Designing a nanobody against a PAAR domain-containing protein from Burkholderiales

Target sequence: MSDNYTAPIAVLGNRTTHGGKIITATAGLTIDGRNVARVGDKVMCPEHGEVFITDGGAATIEGRRLARHGSTTSCGATIIVDGGGPSL

Starting nanobody, numbered sequentially rather than by an antibody scheme: QVQLVESGGGLVQPGGSLRLSCAASGFTFSDYEMTWVRQAPGKGPEWIADIEGDNPRYRDDSTKGRFTISRDNAKNTLYLQMTSLKPEDTALYYCTAFGIILDEDLRKSLYRGPGTQVTVSS

In silico complex, binder last:
């Protein structure tokens, strides 16, 4: 039994708690036309510059976990998926 | 060159209101997603809201409908209307400008202002 969307998948342009923005999204799939990010994808942080996603959910593509709401970055931020844009 | 200058901060009592402004120059304002971030002493930065085009987005659990972000592209200015202010809103508030994500040359572009202090105290 899957628990859909308790931790929504992160995509290009999602913000972080530091006010950063995911600027690469390399998972090779999309959700409603938005490229999906995974661990190792880049984030631009206003405080810390270019950093990367360090944590993801259980699902992987090519050995790298998909990023999700609450995934961490190397500067200690967490990703926020629910930013008021179109829902899935 | 590029300049972001915040204003409108100050000392206010709990329950009060403030309107912050961020005046921008030196870049094409409409090509940038504008953001408010705050940082209290001893804490990490905290994203509050951004606005892409005319689409505002808010961090759900930080302001609970007390803050409204807006922009005026004709005046190259970003705003944050704050109401029902609490002591925990005390922080340095600064704006940032991120280049639009669809433009590969702009997506790494980031500008940050020096900030304006908001102090909520009796």
């Amino acid at each position: 039994m899957s628990d859909n969307y308790t931790a929504p998948i992160a995509v290009l342009g999602n913000r972080t708690t530091h006010g950063g923005k995911i600027i690469t999204a390399t998972a090779g799939l999309t959700i409603d036309g938005r490229n999906v990010a995974r661990v190792g994808d880049k984030v631009m942080c206003p405080e810390h510059g270019e950093v990367f996603i360090t944590d993801g959910g259980a699902a992987t593509i090519e050995g790298r976990r998909l990023a999700r709401h609450g995934s961490t970055t190397s500067c200690g931020a967490t990703i926020i998926v629910d930013g008021g844009g179109p829902s899935l | 060159q590029v300049q972001l200058v915040e204003s409108g901060g100050g000392l206010v009592q709990p329950g009060g209101s403030l309107r912050l402004s961020c005046a921008a120059s030196g870049f094409t304002f409409s090509d940038y997603e504008m953001t408010w971030v705050r940082q209290a002493p001893g804490k990490g930065p905290e994203w509050i809201a951004d606005i892409e085009g005319d689409n505002p987005r808010y961090r759900d659990d930080s302001t609970k409908g007390r803050f409204t972000i807006s922009r005026d592209n004709a005046k190259n200015t970003l705003y944050l209307q704050m109401t029902s202010l609490k002591p925990e809103d005390t922080a340095l508030y600064y704006c940032t400008a991120f280049g639009i994500i669809l433009d590969e040359d702009l997506r790494k572009s980031l500008y940050r202002g020096p900030g304006t202090q908001v102090t909520v105290s009796s």

All structures and outcomes here come from computation, not from experiment.

1. Are the binder substitutions Phe98 to Leu and Lys108 to Ser predicted to favour binding or disfavour it? Result: They strongly disfavour it. In the starting CDR3, Phe98 lies against target Arg15, Gly19, Gly20, Lys21, Met44 and Pro46, and Lys108 against target Ile23. The variant has no reliable pose. Leucine may underfill the ring's site, but either change could be responsible.

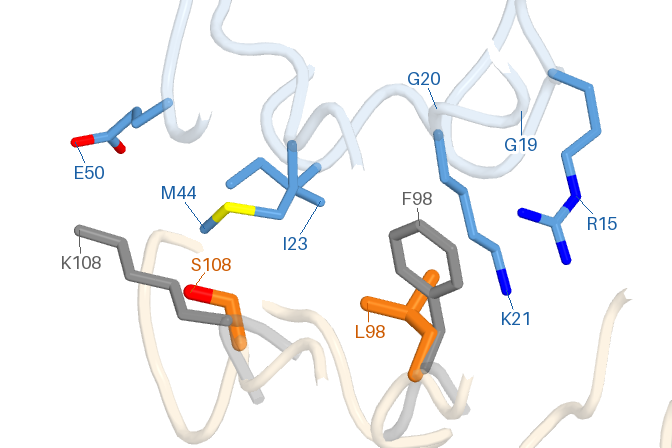
Phe98 to Leu and Lys108 to Ser, with old side chains gray, new ones orange, and target residues including Arg15, Lys21 and Ile23 blue. Throughout, dashed lines are the polar contacts of just the one model drawn; the text goes by what most predictions agree on, which may be fewer bonds.

2. Does the Phe98 to Tyr variant show enhanced predicted affinity over the starting design? Result: No, it is greatly diminished. One added hydroxyl leaves the binder without a dependable placement, perhaps because the site around target Gly19 and Met44 cannot accommodate a polar tip.

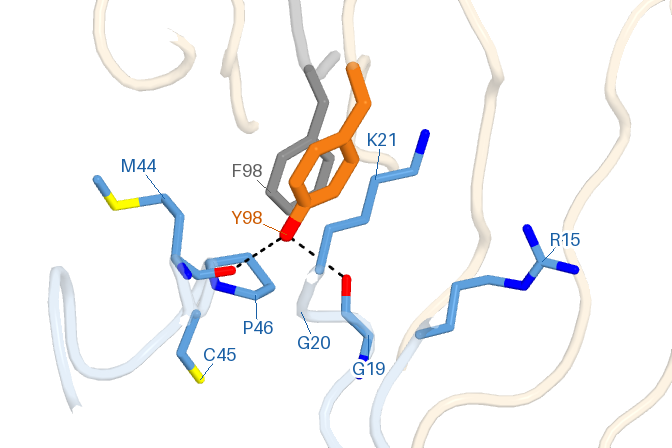
Phe98 to Tyr beside target Gly19, Lys21 and Met44.

3. Do Thr35 to Glu, Tyr58 to Thr and Ile101 to Leu sacrifice modelled binding strength? Result: Yes, a great deal. Thr35 in CDR1 originally hydrogen-bonds to target Arg15, Tyr58 in CDR2 grazes target Gly83, and Ile101 in CDR3 meets target Leu12, Lys21 and Ile23. No credible pose emerges. Glutamate could be too long for threonine's place, though the effects cannot be separated.

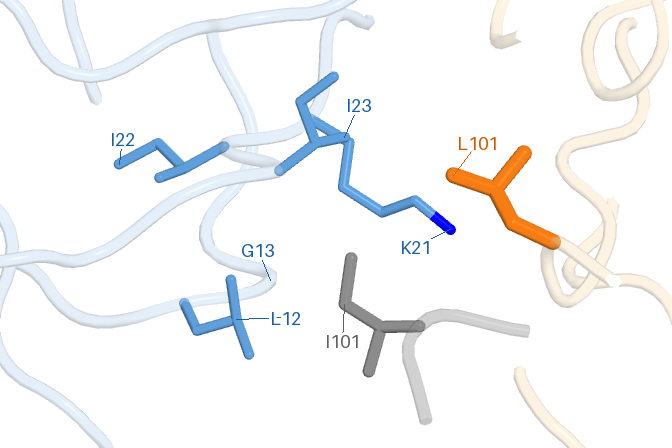
Ile101 to Leu, overlaid on the earlier pose, with target Leu12, Lys21 and Ile23.

4. Might the variant with Pro56 to Asn, Arg59 to Tyr and Ile101 to Leu be expected to bind more poorly? Result: No; binding should be similar. The pose shifts, with binder position 59 leaving target Thr17, position 101 losing its packing and position 56 still disengaged. A new salt bridge from binder Asp50 to target Lys21 may compensate, as may binder Tyr58 settling against target Arg15. The starting design remains the current lead.

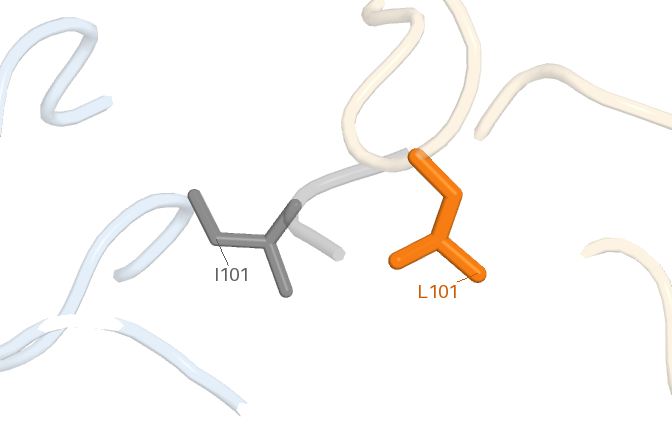
Ile101 to Leu, with the old binder overlaid on the new pose and no target residue nearby.

5. Are Ile101 to Leu, Leu106 to Glu and Lys108 to Pro predicted to favour binding or disfavour it? Result: They favour it, and this variant becomes the current lead. In CDR3, Pro108 keeps the contact with target Ile23, while Leu101 and Glu106 have no lasting partner. In a shifted pose, binder Asp50 pairs with target Lys21, and binder Arg57 and Tyr94 lean on target Arg15 and Pro46 respectively. Binder Phe98 leaves target Arg15 and Gly20. Proline may stiffen the loop usefully, but its contribution is not isolated.

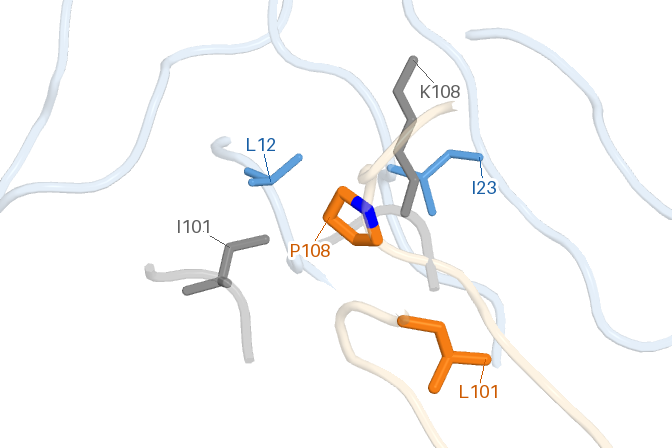
Ile101 to Leu and Lys108 to Pro near target Leu12 and Ile23, with the old binder overlaid on the new pose.

6. Does the Thr35 to Val variant show enhanced computed affinity over the current lead? Result: No, it is sharply diminished. Binder Thr35 now only brushes target Lys21, so its contacts hardly explain the loss of a reliable pose. Valine is similar in size, which suggests that the hydroxyl matters.

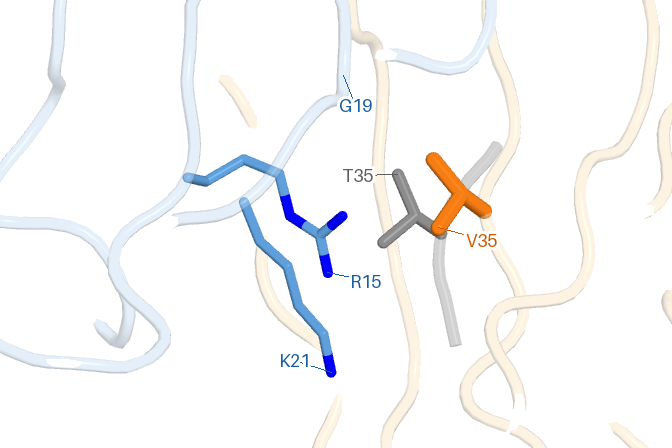
Thr35 to Val near target Arg15, Gly19 and Lys21.

7. Does Tyr58 to Arg sacrifice predicted binding strength? Result: Yes, heavily. This CDR2 tyrosine has no persistent target contact, yet the variant cannot be placed with confidence. The contacts offer no explanation; the ring may support the nanobody's own structure.

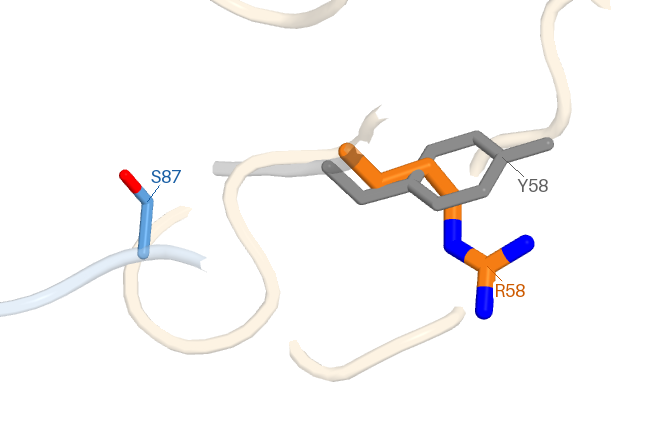
Tyr58 to Arg near target Ser87.

8. Might the variant with Glu33 to Gln and Leu110 to Phe be expected to bind more poorly? Result: Yes, much poorer binding is expected. In the current lead, Glu33 in CDR1 forms a salt bridge with target Lys21, and Leu110 in CDR3 rests on target Met44 and Pro46. The variant removes that charge, adds bulk and finds no convincing pose.

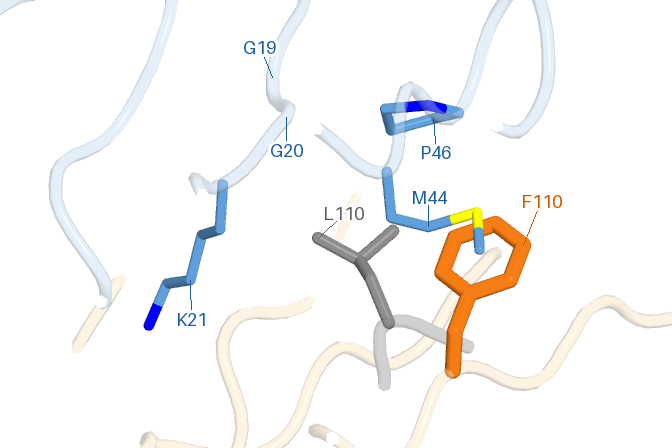
Leu110 to Phe beside target Lys21, Met44 and Pro46.

9. Do Arg59 to Tyr, Arg107 to Val and Pro108 to Leu favour modelled binding or disfavour it? Result: They disfavour it severely. Binder Arg59 only skims the target, but Arg107 pairs with target Glu50 and Pro108 sits against target Ile23. The lost charge or a loosened CDR3 might explain why no trustworthy pose remains.

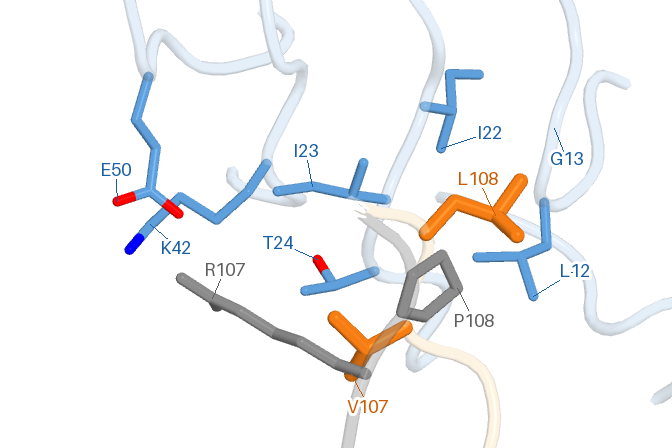
Arg107 to Val and Pro108 to Leu, overlaid on the earlier pose, with target Ile23 and Glu50.

10. Does the variant with Arg57 to Tyr and Arg107 to Glu show enhanced predicted affinity? Result: Yes, enhanced, and both substitutions join the current lead. In CDR2, Tyr57 keeps arginine's packing against target Arg15 without putting two positive charges together, a plausible source of the gain. Binder Glu107 gives up the salt bridge to target Glu50, so that pairing appears dispensable.

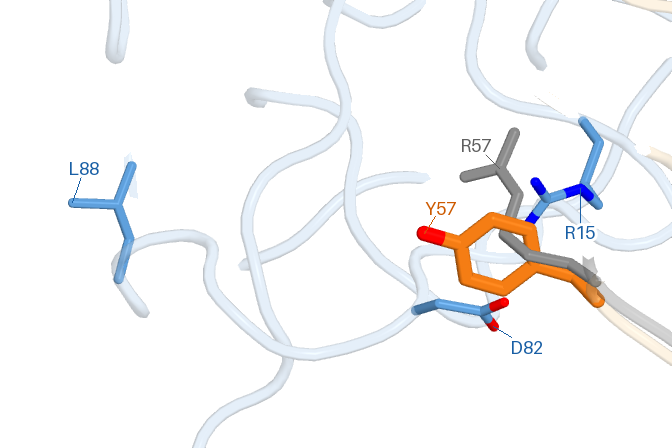
Arg57 to Tyr near target Arg15, Asp82 and Leu88.

11. Do Tyr57 to Phe and Pro108 to Leu sacrifice computed binding strength? Result: Yes, substantially. Binder Tyr57 lies against target Arg15, and Pro108 against target Leu12 and Ile23; with both replaced, the pose is uncertain. This second setback involving Leu108 hints that proline's rigidity matters, although the missing tyrosine hydroxyl could also contribute.

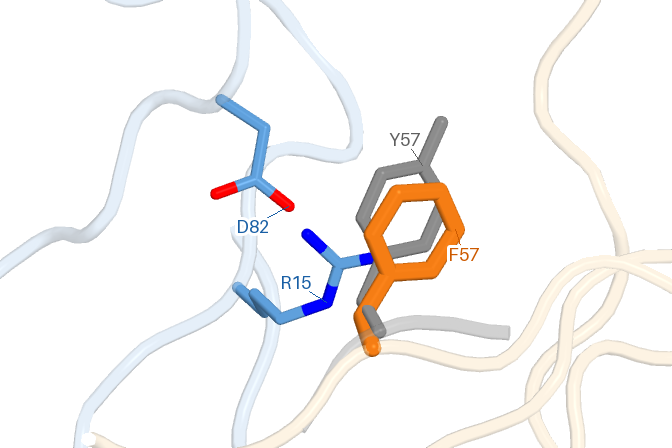
Tyr57 to Phe near target Arg15 and Asp82.

12. Might the variant with Asp50 to Tyr, Glu52 to Met and Arg59 to Asp be expected to bind more poorly? Result: Yes, far poorer binding is expected. Of these CDR2 residues, Asp50 bridges to both target Arg15 and Lys21, while the others make only glancing contact. Exchanging that small acid for a bulky ring is the likeliest reason that no reliable pose is found.

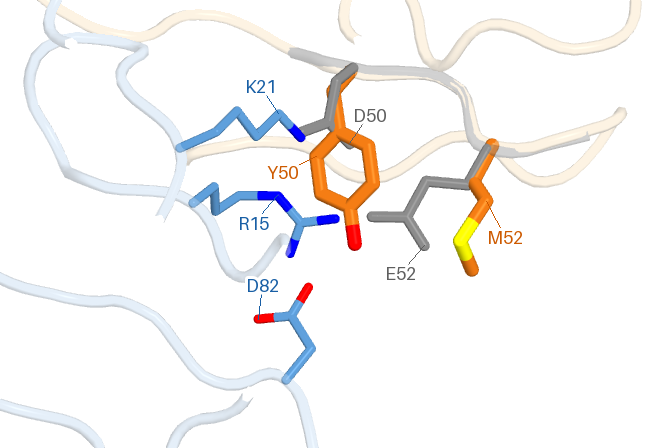
Asp50 to Tyr and Glu52 to Met, overlaid on the earlier pose, with target Arg15 and Lys21.

13. Are Glu107 to His and Leu110 to Ser predicted to favour binding or disfavour it? Result: They strongly disfavour it. Binder Glu107 has no stable target partner, whereas Leu110 covers target Met44 and Pro46. The variant lacks a dependable pose, possibly because small, polar serine cannot cover this hydrophobic patch.

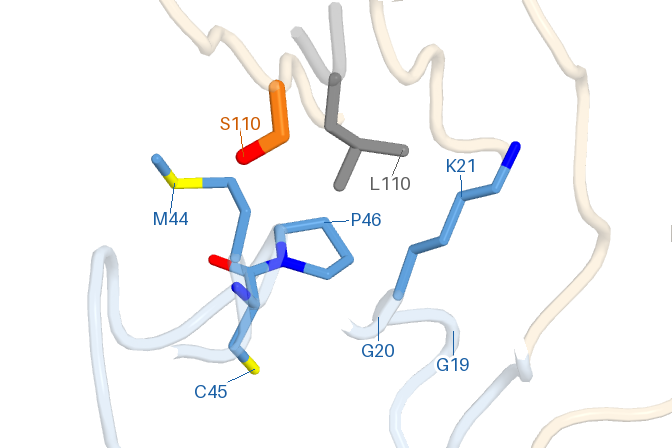
Leu110 to Ser beside target Met44 and Pro46.

14. Does the Phe98 to Glu variant show enhanced modelled affinity over the current lead? Result: No, it is greatly diminished. The binder's ring now rests on target Gly13 and Lys21, and glutamate yields no credible pose. Even beside a lysine, a negative charge seems unable to replace nonpolar packing.

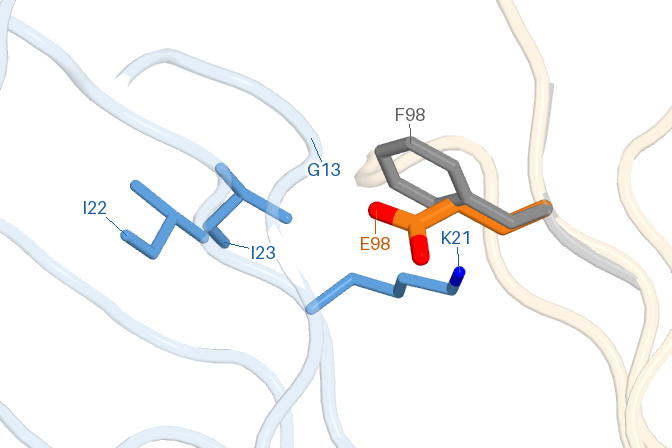
Phe98 to Glu, overlaid on the earlier pose, with target Gly13 and Lys21.

15. Does Leu110 to Phe sacrifice predicted binding strength? Result: No, strength improves, and this variant becomes the current lead. The larger ring keeps target Met44 and Pro46 and also reaches target Lys21, probably filling the site better. Binder Glu33 gains a salt bridge to target Arg34, while binder Thr96 loses its packing against target Pro46. This implicates Glu33 to Gln in variant 8, although the background there differs.

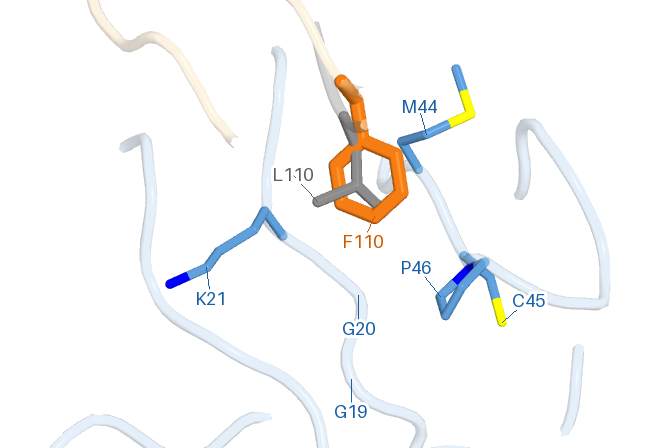
Leu110 to Phe beside target Lys21, Met44 and Pro46.

16. Might the variant with Asn55 to Phe and Thr96 to Glu be expected to bind more poorly? Result: Yes, it should bind far more poorly. Asn55 in CDR2 makes no consistent contact, and Thr96 in CDR3 just grazes target Gly19 and Pro46. A longer, charged side chain may fit badly there, but these sparse contacts cannot settle why the pose becomes unreliable.

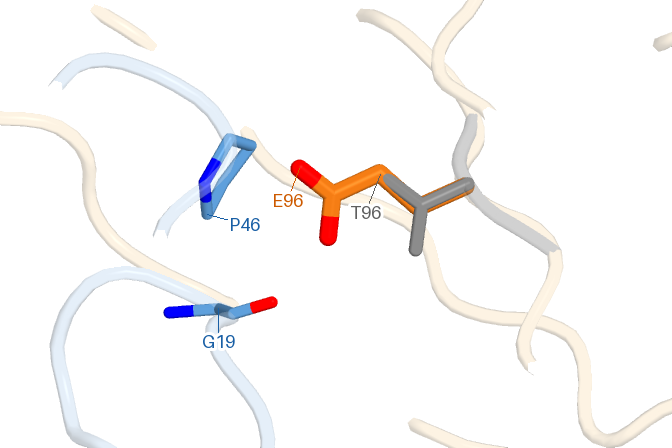
Thr96 to Glu, overlaid on the earlier pose, with target Gly19 and Pro46.

17. Does Tyr58 to Asn favour computed binding or disfavour it? Result: It disfavours it greatly. Neither side chain steadily engages the target, yet binder Glu33 loses its bridge to target Arg34, and binder Trp47 parts from target Ile80. As with arginine at this position, the effect looks indirect.

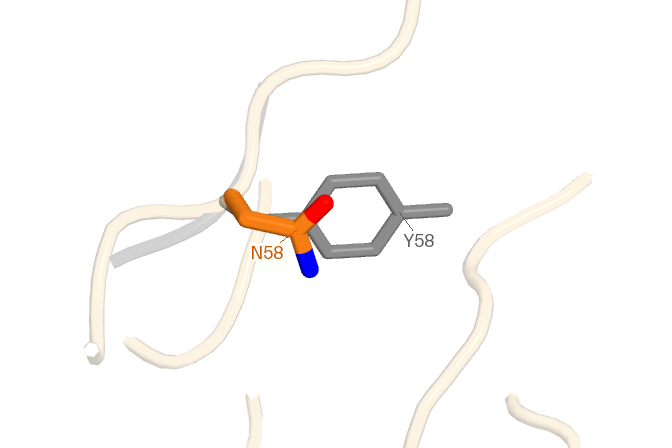
Tyr58 to Asn, with the old binder overlaid on the new pose and no target residue nearby.

18. Does the variant with Phe98 to Leu, Ile100 to Val and Glu104 to Tyr show enhanced predicted affinity? Result: No, it is much diminished. In CDR3, Leu98 meets target Lys21 and Met44 but not Gly13, Val100 loses isoleucine's hold on target Leu12 and Arg34, and Tyr104 merely brushes target Asn35. The shifted pose gains some contacts but separates binder Glu33 from target Arg34 and binder Tyr94 from target Pro46. The smaller side chains may underfill the interface.

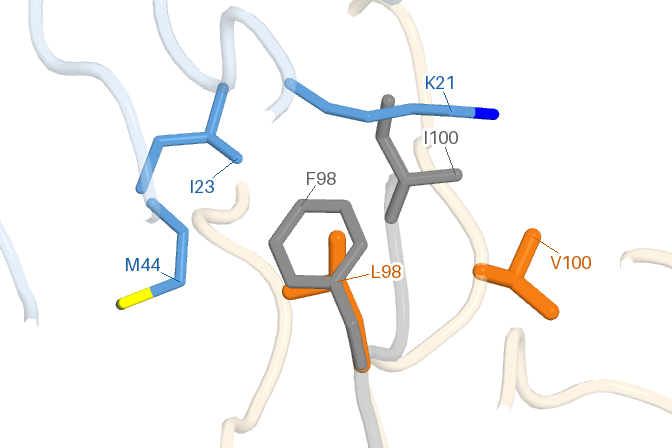
Phe98 to Leu and Ile100 to Val near target Lys21, Ile23 and Met44, with the old binder overlaid on the new pose.

The best design overall is variant 15, predicted to bind far better than the start. It carries Arg57 to Tyr, Ile101 to Leu, Leu106 to Glu, Arg107 to Glu, Lys108 to Pro and Leu110 to Phe.

Final sequence: QVQLVESGGGLVQPGGSLRLSCAASGFTFSDYEMTWVRQAPGKGPEWIADIEGDNPYYRDDSTKGRFTISRDNAKNTLYLQMTSLKPEDTALYYCTAFGILLDEDEEPSFYRGPGTQVTVSS

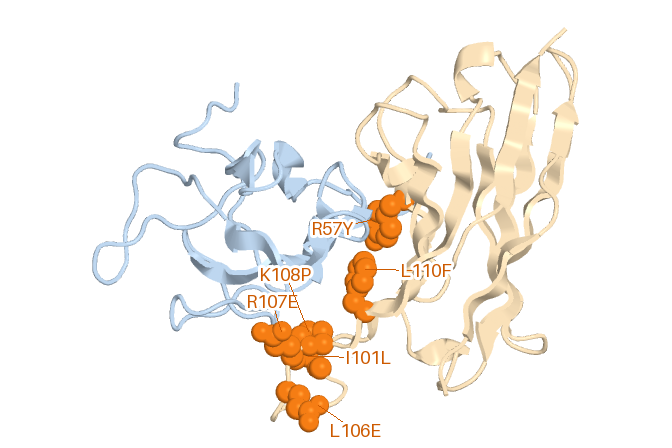
The final complex, with the target pale blue, the binder pale orange and the changed side chains as orange spheres.

What does this target want from a binder? The predictions favour acids facing its basic residues: binder Glu33 pairs with target Lys21 and Arg34, binder Asp50 with target Arg15 and Lys21, and binder Glu52 with target Arg15. Neutral Tyr57 on the binder also appears to suit that arginine. In CDR3 they favour phenylalanine at 98 and 110, against target Lys21 and its neighbours, and less certainly Ile100 and Pro108, against target Leu12 and Ile23. The framework contributes contacts that no substitution tests, with binder Trp47 on target Thr17, binder Pro45 on target His18, and binder Tyr94 and Arg112 on target Pro46.

The predictions argue against polar groups at binder position 98 and against replacing binder Thr35 or Tyr58, despite their scant contacts. Combined substitutions also suggest avoiding neutral residues at binder positions 33 and 50, a positive charge at 57, an acid at 96 and a small polar side chain at 110.